# A minibinder for a bacterial DUF3052 protein

The target was a protein from Bacteroidota containing DUF3052, a domain of unknown function; the sequence used may cover only that domain. Its binding site was assembled from helices, strands and loops, with aromatic and aliphatic side chains interspersed among arginines. The binder was a helical miniprotein of 93 residues. All structures and binding outcomes described here were computed, and none was measured.

Target sequence: MKDLLRKLRYKDQQRILVLNADKGVVERLKKDNPELVIDTAIDPRFPYGLMLIFVKFMDEVDEMAPKAIHNLVADGHLWFAYPRRGNGKNGSDLDRDHGWGMLLDRGFDRVERIVINDDWAALRFRNIRFIKSARYR

Starting binder sequence: MKFKKKMKTPEEVREFRRQLFVEFLEVKQEVWAIKITKEELKKIKEEYREEIKKLIDNPKDFKELVKELDEFFDVLEENYEGYKEYKKEQEKK

Backbone model:
Amino acid sequence: MKDLLRKLRYKDQQRILVLNADKGVVERLKKDNPELVIDTAIDPRFPYGLMLIFVKFMDEVDEMAPKAIHNLVADGHLWFAYPRRGNGKNGSDLDRDHGWGMLLDRGFDRVERIVINDDWAALRFRNIRFIKSARYR
Amino acid sequence: MKFKKKMKTPEEVREFRRQLFVEFLEVKQEVWAIKITKEELKKIKEEYREEIKKLIDNPKDFKELVKELDEFFDVLEENYEGYKEYKKEQEKK
């Protein structure tokens, strides 16, 4: 709990977005921070400082990333969680290096990976404007 | 926007797209702050459309970029009144 929120770079946001998560993840976050408001659908009027979005397929990334970016504050924490290899049943087309073209084309790049649990890892994407690398000119 | 010549290669188009979205996100910040009106937002959208028309020759690339422009700006327009309501609520505290 403090470990997951800490891994997600949580600070003091009172309201965050968590999309398509397993019930156990949401319950874990609520149990460990009962004051935290967790939206499970985007409020189109609200500027989120932290988002955690669970995806299994590139099509889901392509659909959800534009919507997420629209409601993300400048340099907000944008996480996409994807299935870890090893379960054998799930033909996910995502991994650390593949499936993120929509985000890359919209000016975001991977800056961090964490493990959520046995089933899920997450990548943090950051607007290239805030990355010191000169490779995005 | 600082591009002065037409985009010829896929890599040039990709870089143009990335820079375009950096600018779109800056416009979004101004909309959220209610620093621009809905009419100004529409004008900015058309200015970007004209810029894409000037710099992008490939019809497929043009069509995709215009679609992305429309999708981004249409969401801002549709939610403009909601942003004003949110800003008012924040000013009470």

At the outset, the binder's first helix ran across target Arg106, Phe108 and Arg129 and reached the loop bearing Pro47. Its third helix lay against target His70, Arg45 and Phe46. Each design was made from, and compared with, the best one so far, here called the parent sequence.

## The rim of the site and Arg129

For G82D, predicted affinity went down. Binder Gly82, in the third helix, had only grazed target Arg45. An aspartate might have paired with that arginine, but the design yielded no reliable bound arrangement, so the cause of the loss remained unclear.

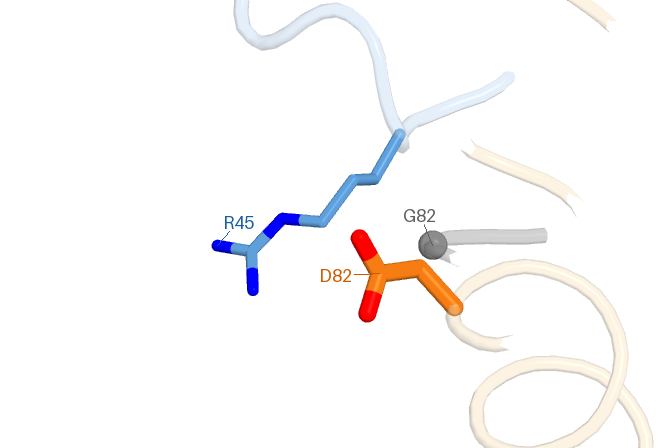
G82D near target Arg45, with the old side chain in gray, the new one in orange and the target in blue. Throughout, dashed lines are the polar contacts of just the one model drawn; the text follows the consensus of the predictions, so the two can differ.

Applied to the parent sequence, E15Q was predicted to be binding-neutral, and it was not retained. Binder Glu15, in the first helix, had brushed target Tyr136, whereas glutamine made no lasting contact. Binder Arg18 also parted from Tyr136, which suggested that this edge contributed little.

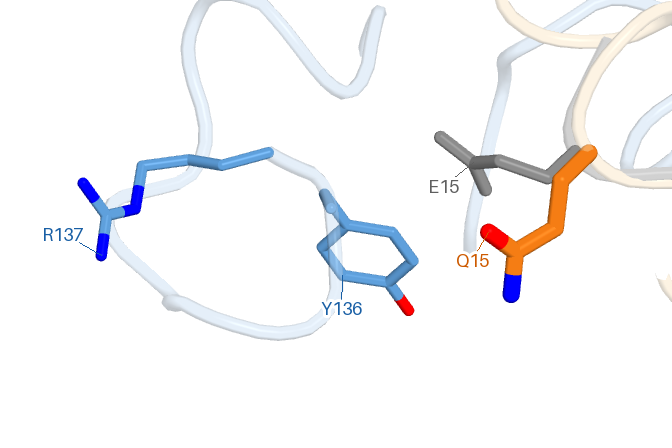
E15Q with target Tyr136 and Arg137.

Once the E15N/E26K variant was considered, binding was expected to increase, and it became the parent sequence. Asn15 made no persistent contact. Further along the first helix, Lys26 gave up the glutamate's salt bridge to target Arg129 and lay against that arginine despite their like charges. Binder Gln29 gained a hydrogen bond to Arg129 and binder Glu68 met target Arg106, while Arg18 left Tyr136. The new contacts may have outweighed the lost ion pair, but neither mutation was tested alone, so neither could be credited.

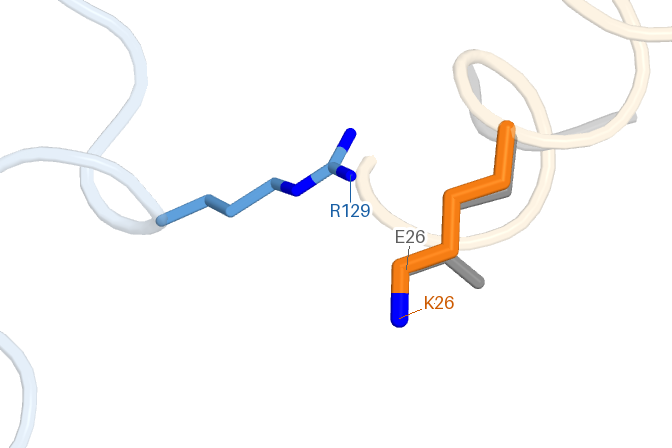
The E26K mutation beside target Arg129.

## The Pro47 loop and the Phe108 patch

With W32F, predicted affinity fell sharply. Binder Trp32, toward the end of the first helix, had rested on target Pro47 and Asn71, and with phenylalanine the complex could not be placed with confidence. Proline rings associate well with aromatic faces, and the smaller ring probably covered too little of this surface.

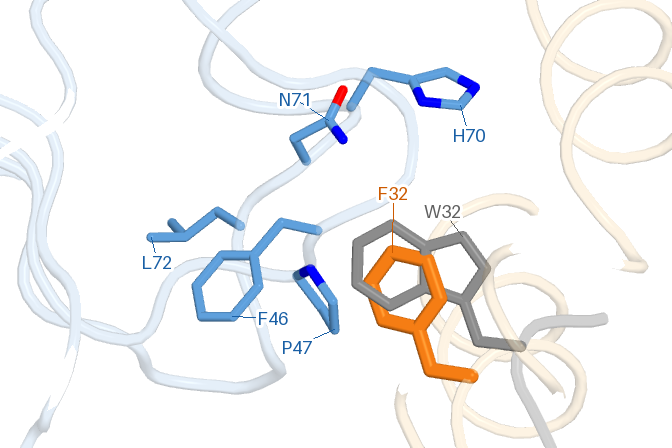
W32F among target Phe46, Pro47, His70, Asn71 and Leu72.

Introduced into the parent sequence, M7P/W32F strongly disfavored binding in the prediction. Binder Met7 lay in a loop with no regular target contact, and again no dependable complex emerged. Since W32F alone had behaved similarly, removing the tryptophan from Pro47 and Asn71 was enough to explain the result.

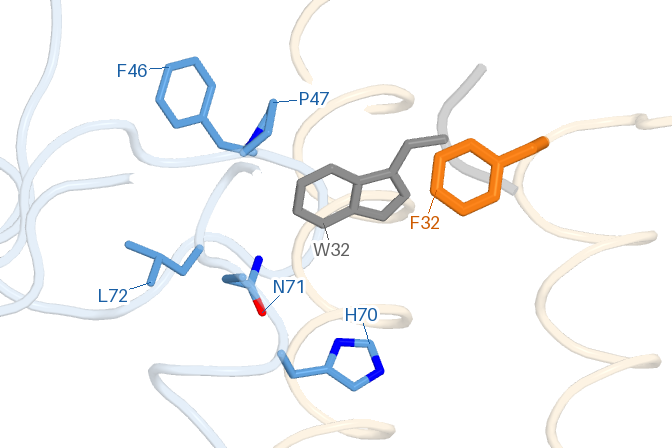
W32F, with the variant laid onto the earlier design's pose, beside target Phe46, Pro47, His70, Asn71 and Leu72.

With the L25G variant, binding was expected to decrease. Binder Leu25, in the middle of the first helix, had covered target Ile69 and Phe108, which glycine could not reach. Contacts of binder Arg17 with target Asp105 and of binder Glu68 with target Arg106 also disappeared. The mutation presumably left a hydrophobic patch unfilled, and glycine may have loosened the helix as well.

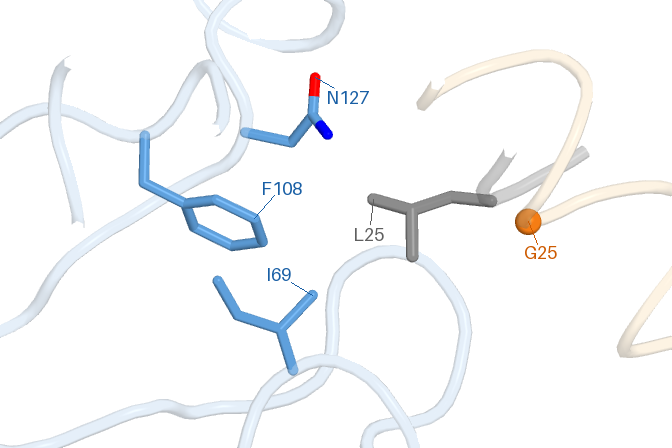
L25G with target Ile69, Phe108 and Asn127.

For W32Y, the affinity prediction was steeply down. Where the binder's tryptophan had contacted target Pro47 and Asn71, tyrosine gave no trustworthy binding geometry. Its hydroxyl group apparently could not substitute for the breadth of the fused indole rings.

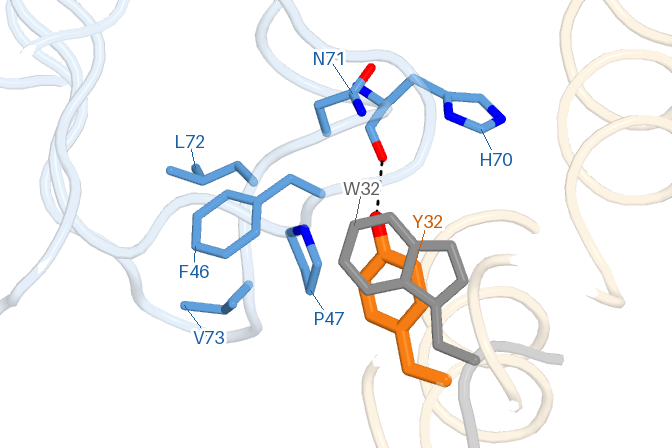
W32Y among target Phe46, Pro47, His70, Asn71, Leu72 and Val73.

## Arg106 and the loop from Pro44 to Pro47

Applied to the parent sequence, E68D was predicted to favor binding greatly, and it was carried forward. Binder Glu68, in the third helix, had both leaned on target Arg106 and formed a salt bridge with it. Aspartate kept the salt bridge alone, and binder Val22 gained contact with target Ile128. The shorter side chain may have held the charge with less conformational freedom or let the helices seat better, although the contacts did not fully explain so large a gain.

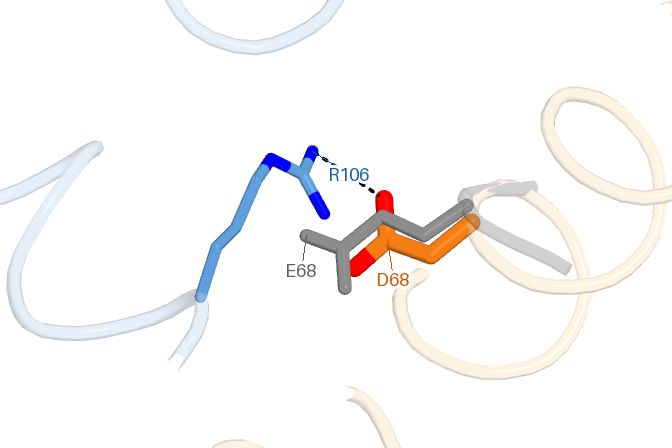
E68D opposite target Arg106.

When W32F was considered in this new parent sequence, binding was expected to drop markedly. Binder Trp32 now spanned target Arg45, Phe46 and Pro47, and its replacement again left the docking uncertain. The binder still seemed to depend on a large ring at this loop.

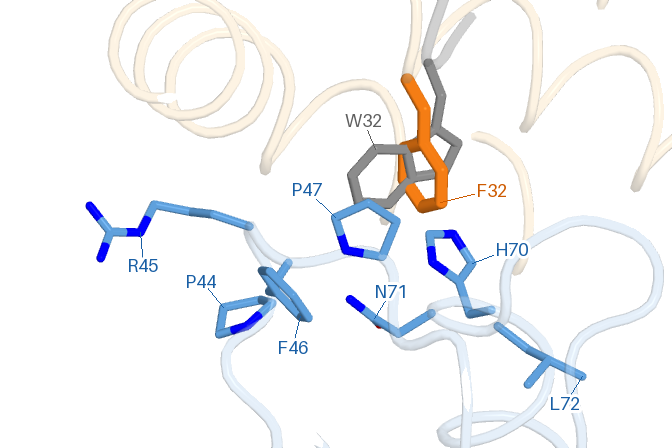
W32F with target Pro44 to Pro47 and His70 to Leu72.

For D68N, predicted affinity was far lower. The binder's asparagine, similar in size to aspartate but uncharged, only skimmed target Arg106, and the salt bridge was gone. Binder Trp32 also moved from target Arg45 and Phe46 toward Leu72 and Val73. Taken with E68D, this implied that position 68 needed a negative charge and that shortness alone was insufficient.

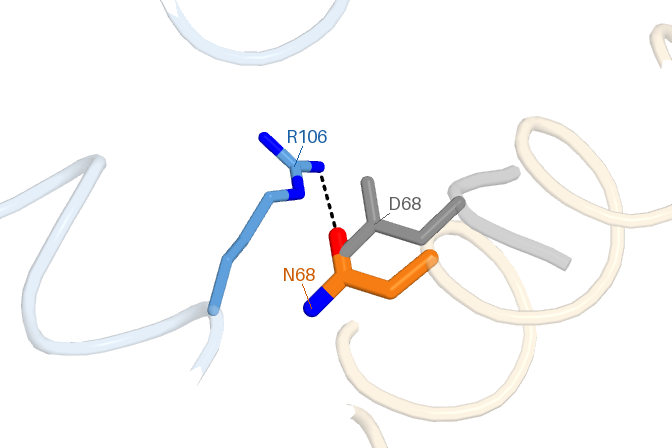
D68N opposite target Arg106.

Placed in the parent sequence, F21T was computed to disfavor binding heavily. Binder Phe21, in the first helix, had lain against target Arg106, and the threonine design produced no credible bound structure. An aromatic ring can shelter an arginine's aliphatic stem and attract its cationic head, whereas a small, β-branched threonine probably offered little of either.

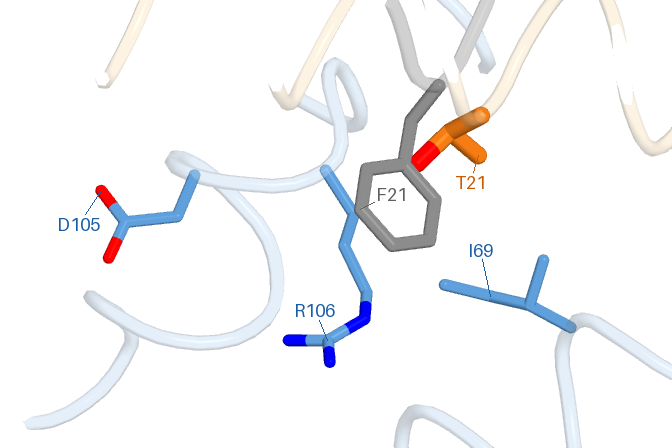
F21T with target Ile69, Asp105 and Arg106.

Once Y86M was considered, binding was expected to weaken. Binder Tyr86, late in the third helix, had covered target Phe46 and Pro47; methionine reached Arg45 and Phe46 instead. Binder Trp32 exchanged Arg45 and Phe46 for target Leu72 and Val73, and binder Arg18 picked up target Ile128. A flexible chain seemed a poorer partner for the loop's rings than a flat aromatic group.

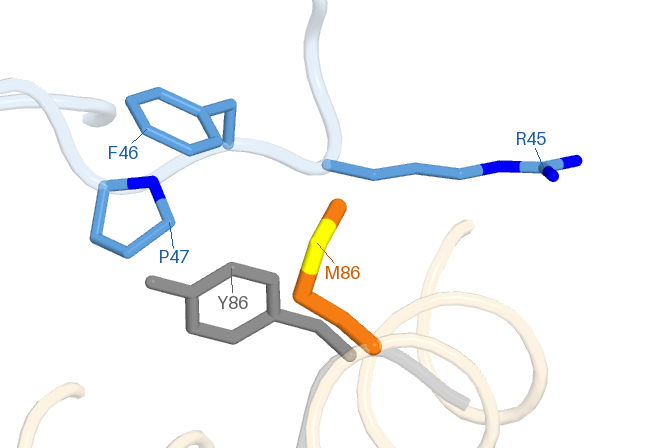
Y86M beside target Arg45, Phe46 and Pro47.

With N79M, predicted affinity declined steeply. Binder Asn79, in the third helix, had made glancing contact with target Pro44, and methionine added only a slight touch on His70. Binder Trp32 meanwhile lost target Arg45 and Phe46 and gained Val73. The longer side chain may have disturbed the tryptophan's seating, though its own faint contacts explained little.

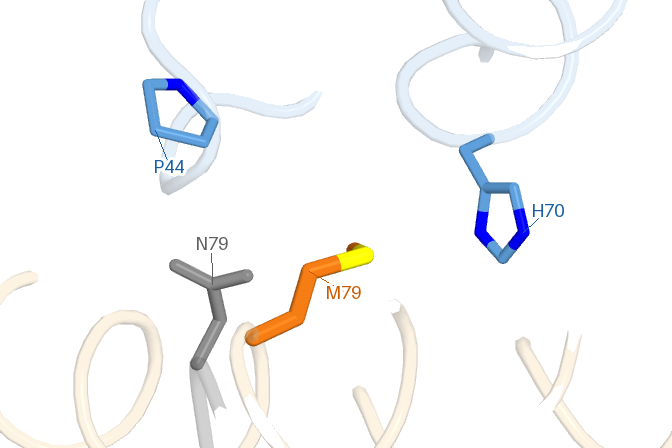
N79M near target Pro44 and His70.

Applied to the parent sequence, F21W favored binding in the prediction and was adopted. The binder's tryptophan stayed against target Arg106, as phenylalanine had, and binder Arg17 gained a salt bridge to target Asp105. The broader, electron-rich indole plausibly suited the arginine better, consistent with the predicted loss on shrinking this residue to threonine.

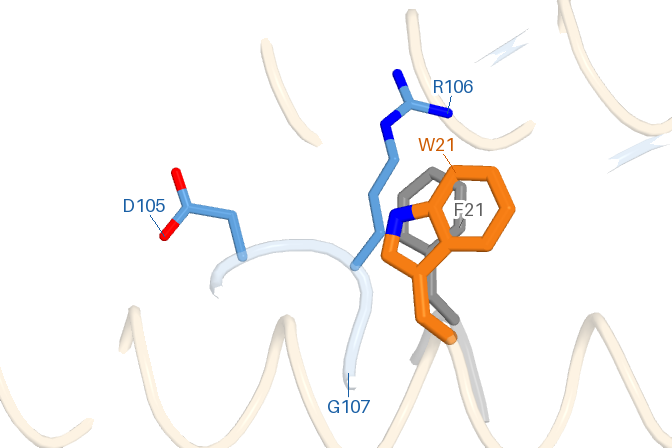
F21W with target Asp105, Arg106 and Gly107.

## The second helix and the end of the first

For the L55F variant, binding was expected to stay level with the parent sequence, which was therefore kept. Binder position 55 lay in the second helix, and neither leucine nor phenylalanine engaged the target. The exchange of hydrophobic residues was apparently tolerated there.

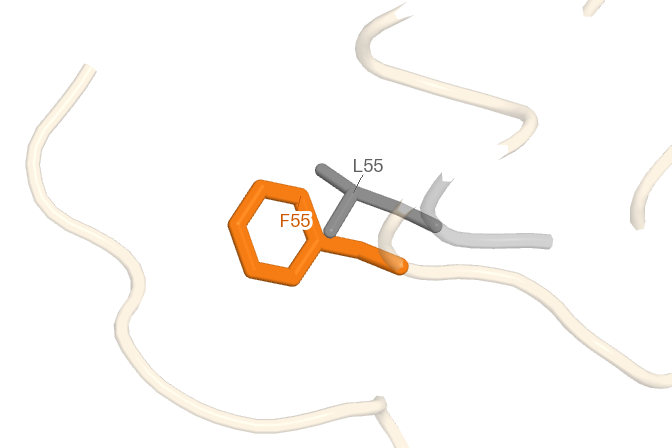
L55F, with no target residue close enough to be drawn.

For W32F in the parent sequence containing Trp21, predicted affinity went down. This time a bound arrangement was retained, but phenylalanine touched only target Pro47, where tryptophan had also reached Arg45 and Phe46. Binder Tyr83 gained contact with Arg45. The loss was milder than before, perhaps because the rest of the interface now held better.

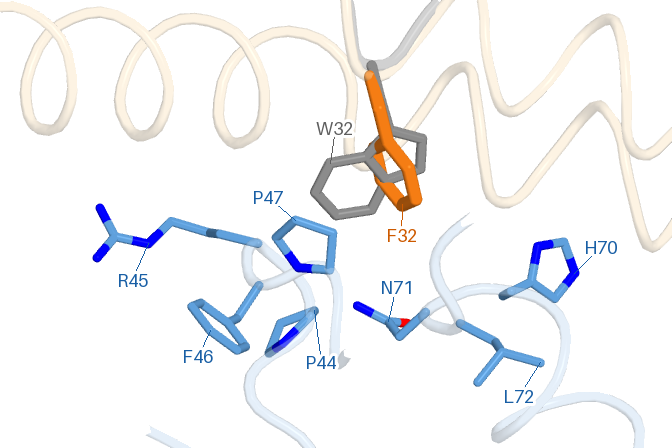
W32F shown against target Pro44 to Pro47 and His70 to Leu72.

Introduced into the parent sequence, A33E was predicted to disfavor binding severely. Neither alanine nor glutamate at this binder position, next to Trp32, made sustained target contact, yet the binder shifted on the target. Val22 lost target Ile128, Gln29 lost its hydrogen bond to Arg129, and Trp32 left Arg45. The damage appeared indirect, and the contacts did not reveal what caused the shift.

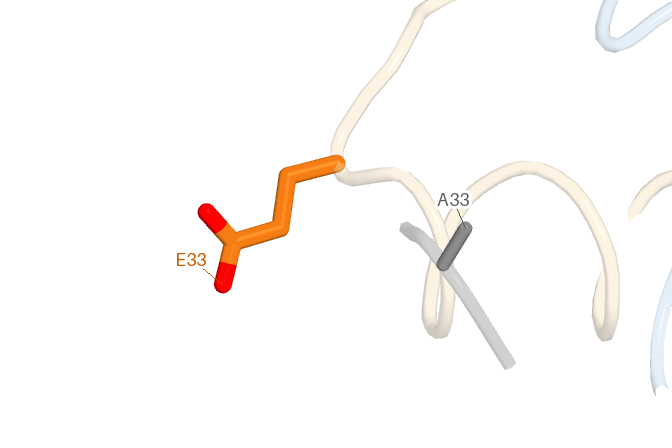
A33E, with the old binder laid onto the new pose and no target residue near enough to be drawn.

Once M7P/W32F was considered in the same parent sequence, binding was expected to decrease. Binder Pro7, like methionine, stayed clear of the target. Phe32 kept only target Pro47, and binder Tyr83 met Arg45, just as with W32F alone. The proline thus made no evident difference.

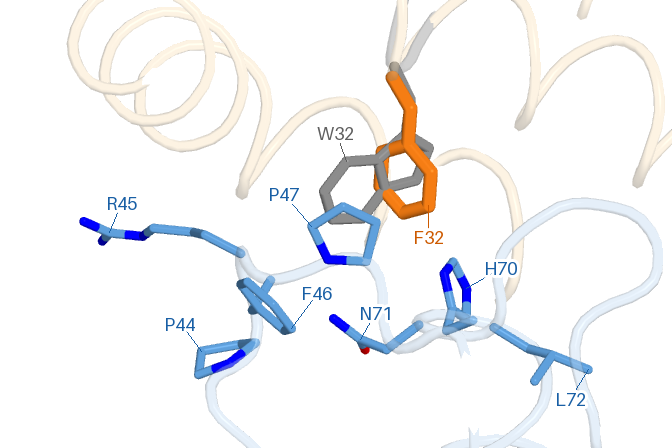
The W32F mutation of the M7P/W32F design, with target Pro44 to Pro47 and His70 to Leu72.

## The assembled interface

The best design carried E15N/F21W/E26K/E68D. It was predicted to bind far better than the starting sequence, and its interface was modelled with confidence.

Final binder sequence: MKFKKKMKTPEEVRNFRRQLWVEFLKVKQEVWAIKITKEELKKIKEEYREEIKKLIDNPKDFKELVKDLDEFFDVLEENYEGYKEYKKEQEKK

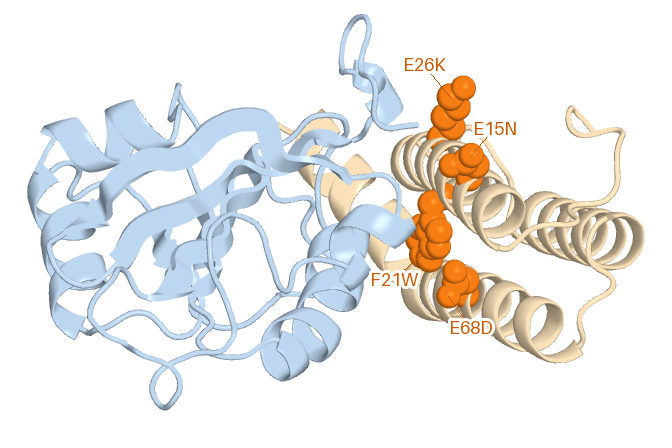
The final complex, with the target in pale blue, the binder in pale orange and the side chains that differ from the start as orange spheres.

The predictions favored a binder that met target Arg106 with both a large aromatic ring and a short acid, Trp21 and Asp68. They also favored aromatic cover for the target loop from Arg45 to Pro47, supplied by binder Trp32 and Tyr86; tryptophan was preferred at position 32 in every comparison. Between these regions, the hydrophobic binder Leu25 covered target Ile69 and Phe108.

Other modelled contacts were not tested individually. Binder Lys28 hydrogen-bonded to the backbone of target Ile69, His70 and Leu72, while binder Phe72, Val75, Leu76 and Tyr83 gathered around His70. Binder Arg18 bonded to the backbone of target Leu104 and Arg137, and binder Arg17 and Glu85 paired with target Asp105 and Arg45, respectively. Target Arg129 was met by binder Val22, Lys26 and Gln29 and did not appear to require an acid at position 26.

The predictions argued against smaller side chains at binder positions 21, 25 and 32, loss of the charge at 68, methionine at 79 or 86, and the acids tried at 33 and 82. The single mutations tried at 15 and 55 made little computed difference.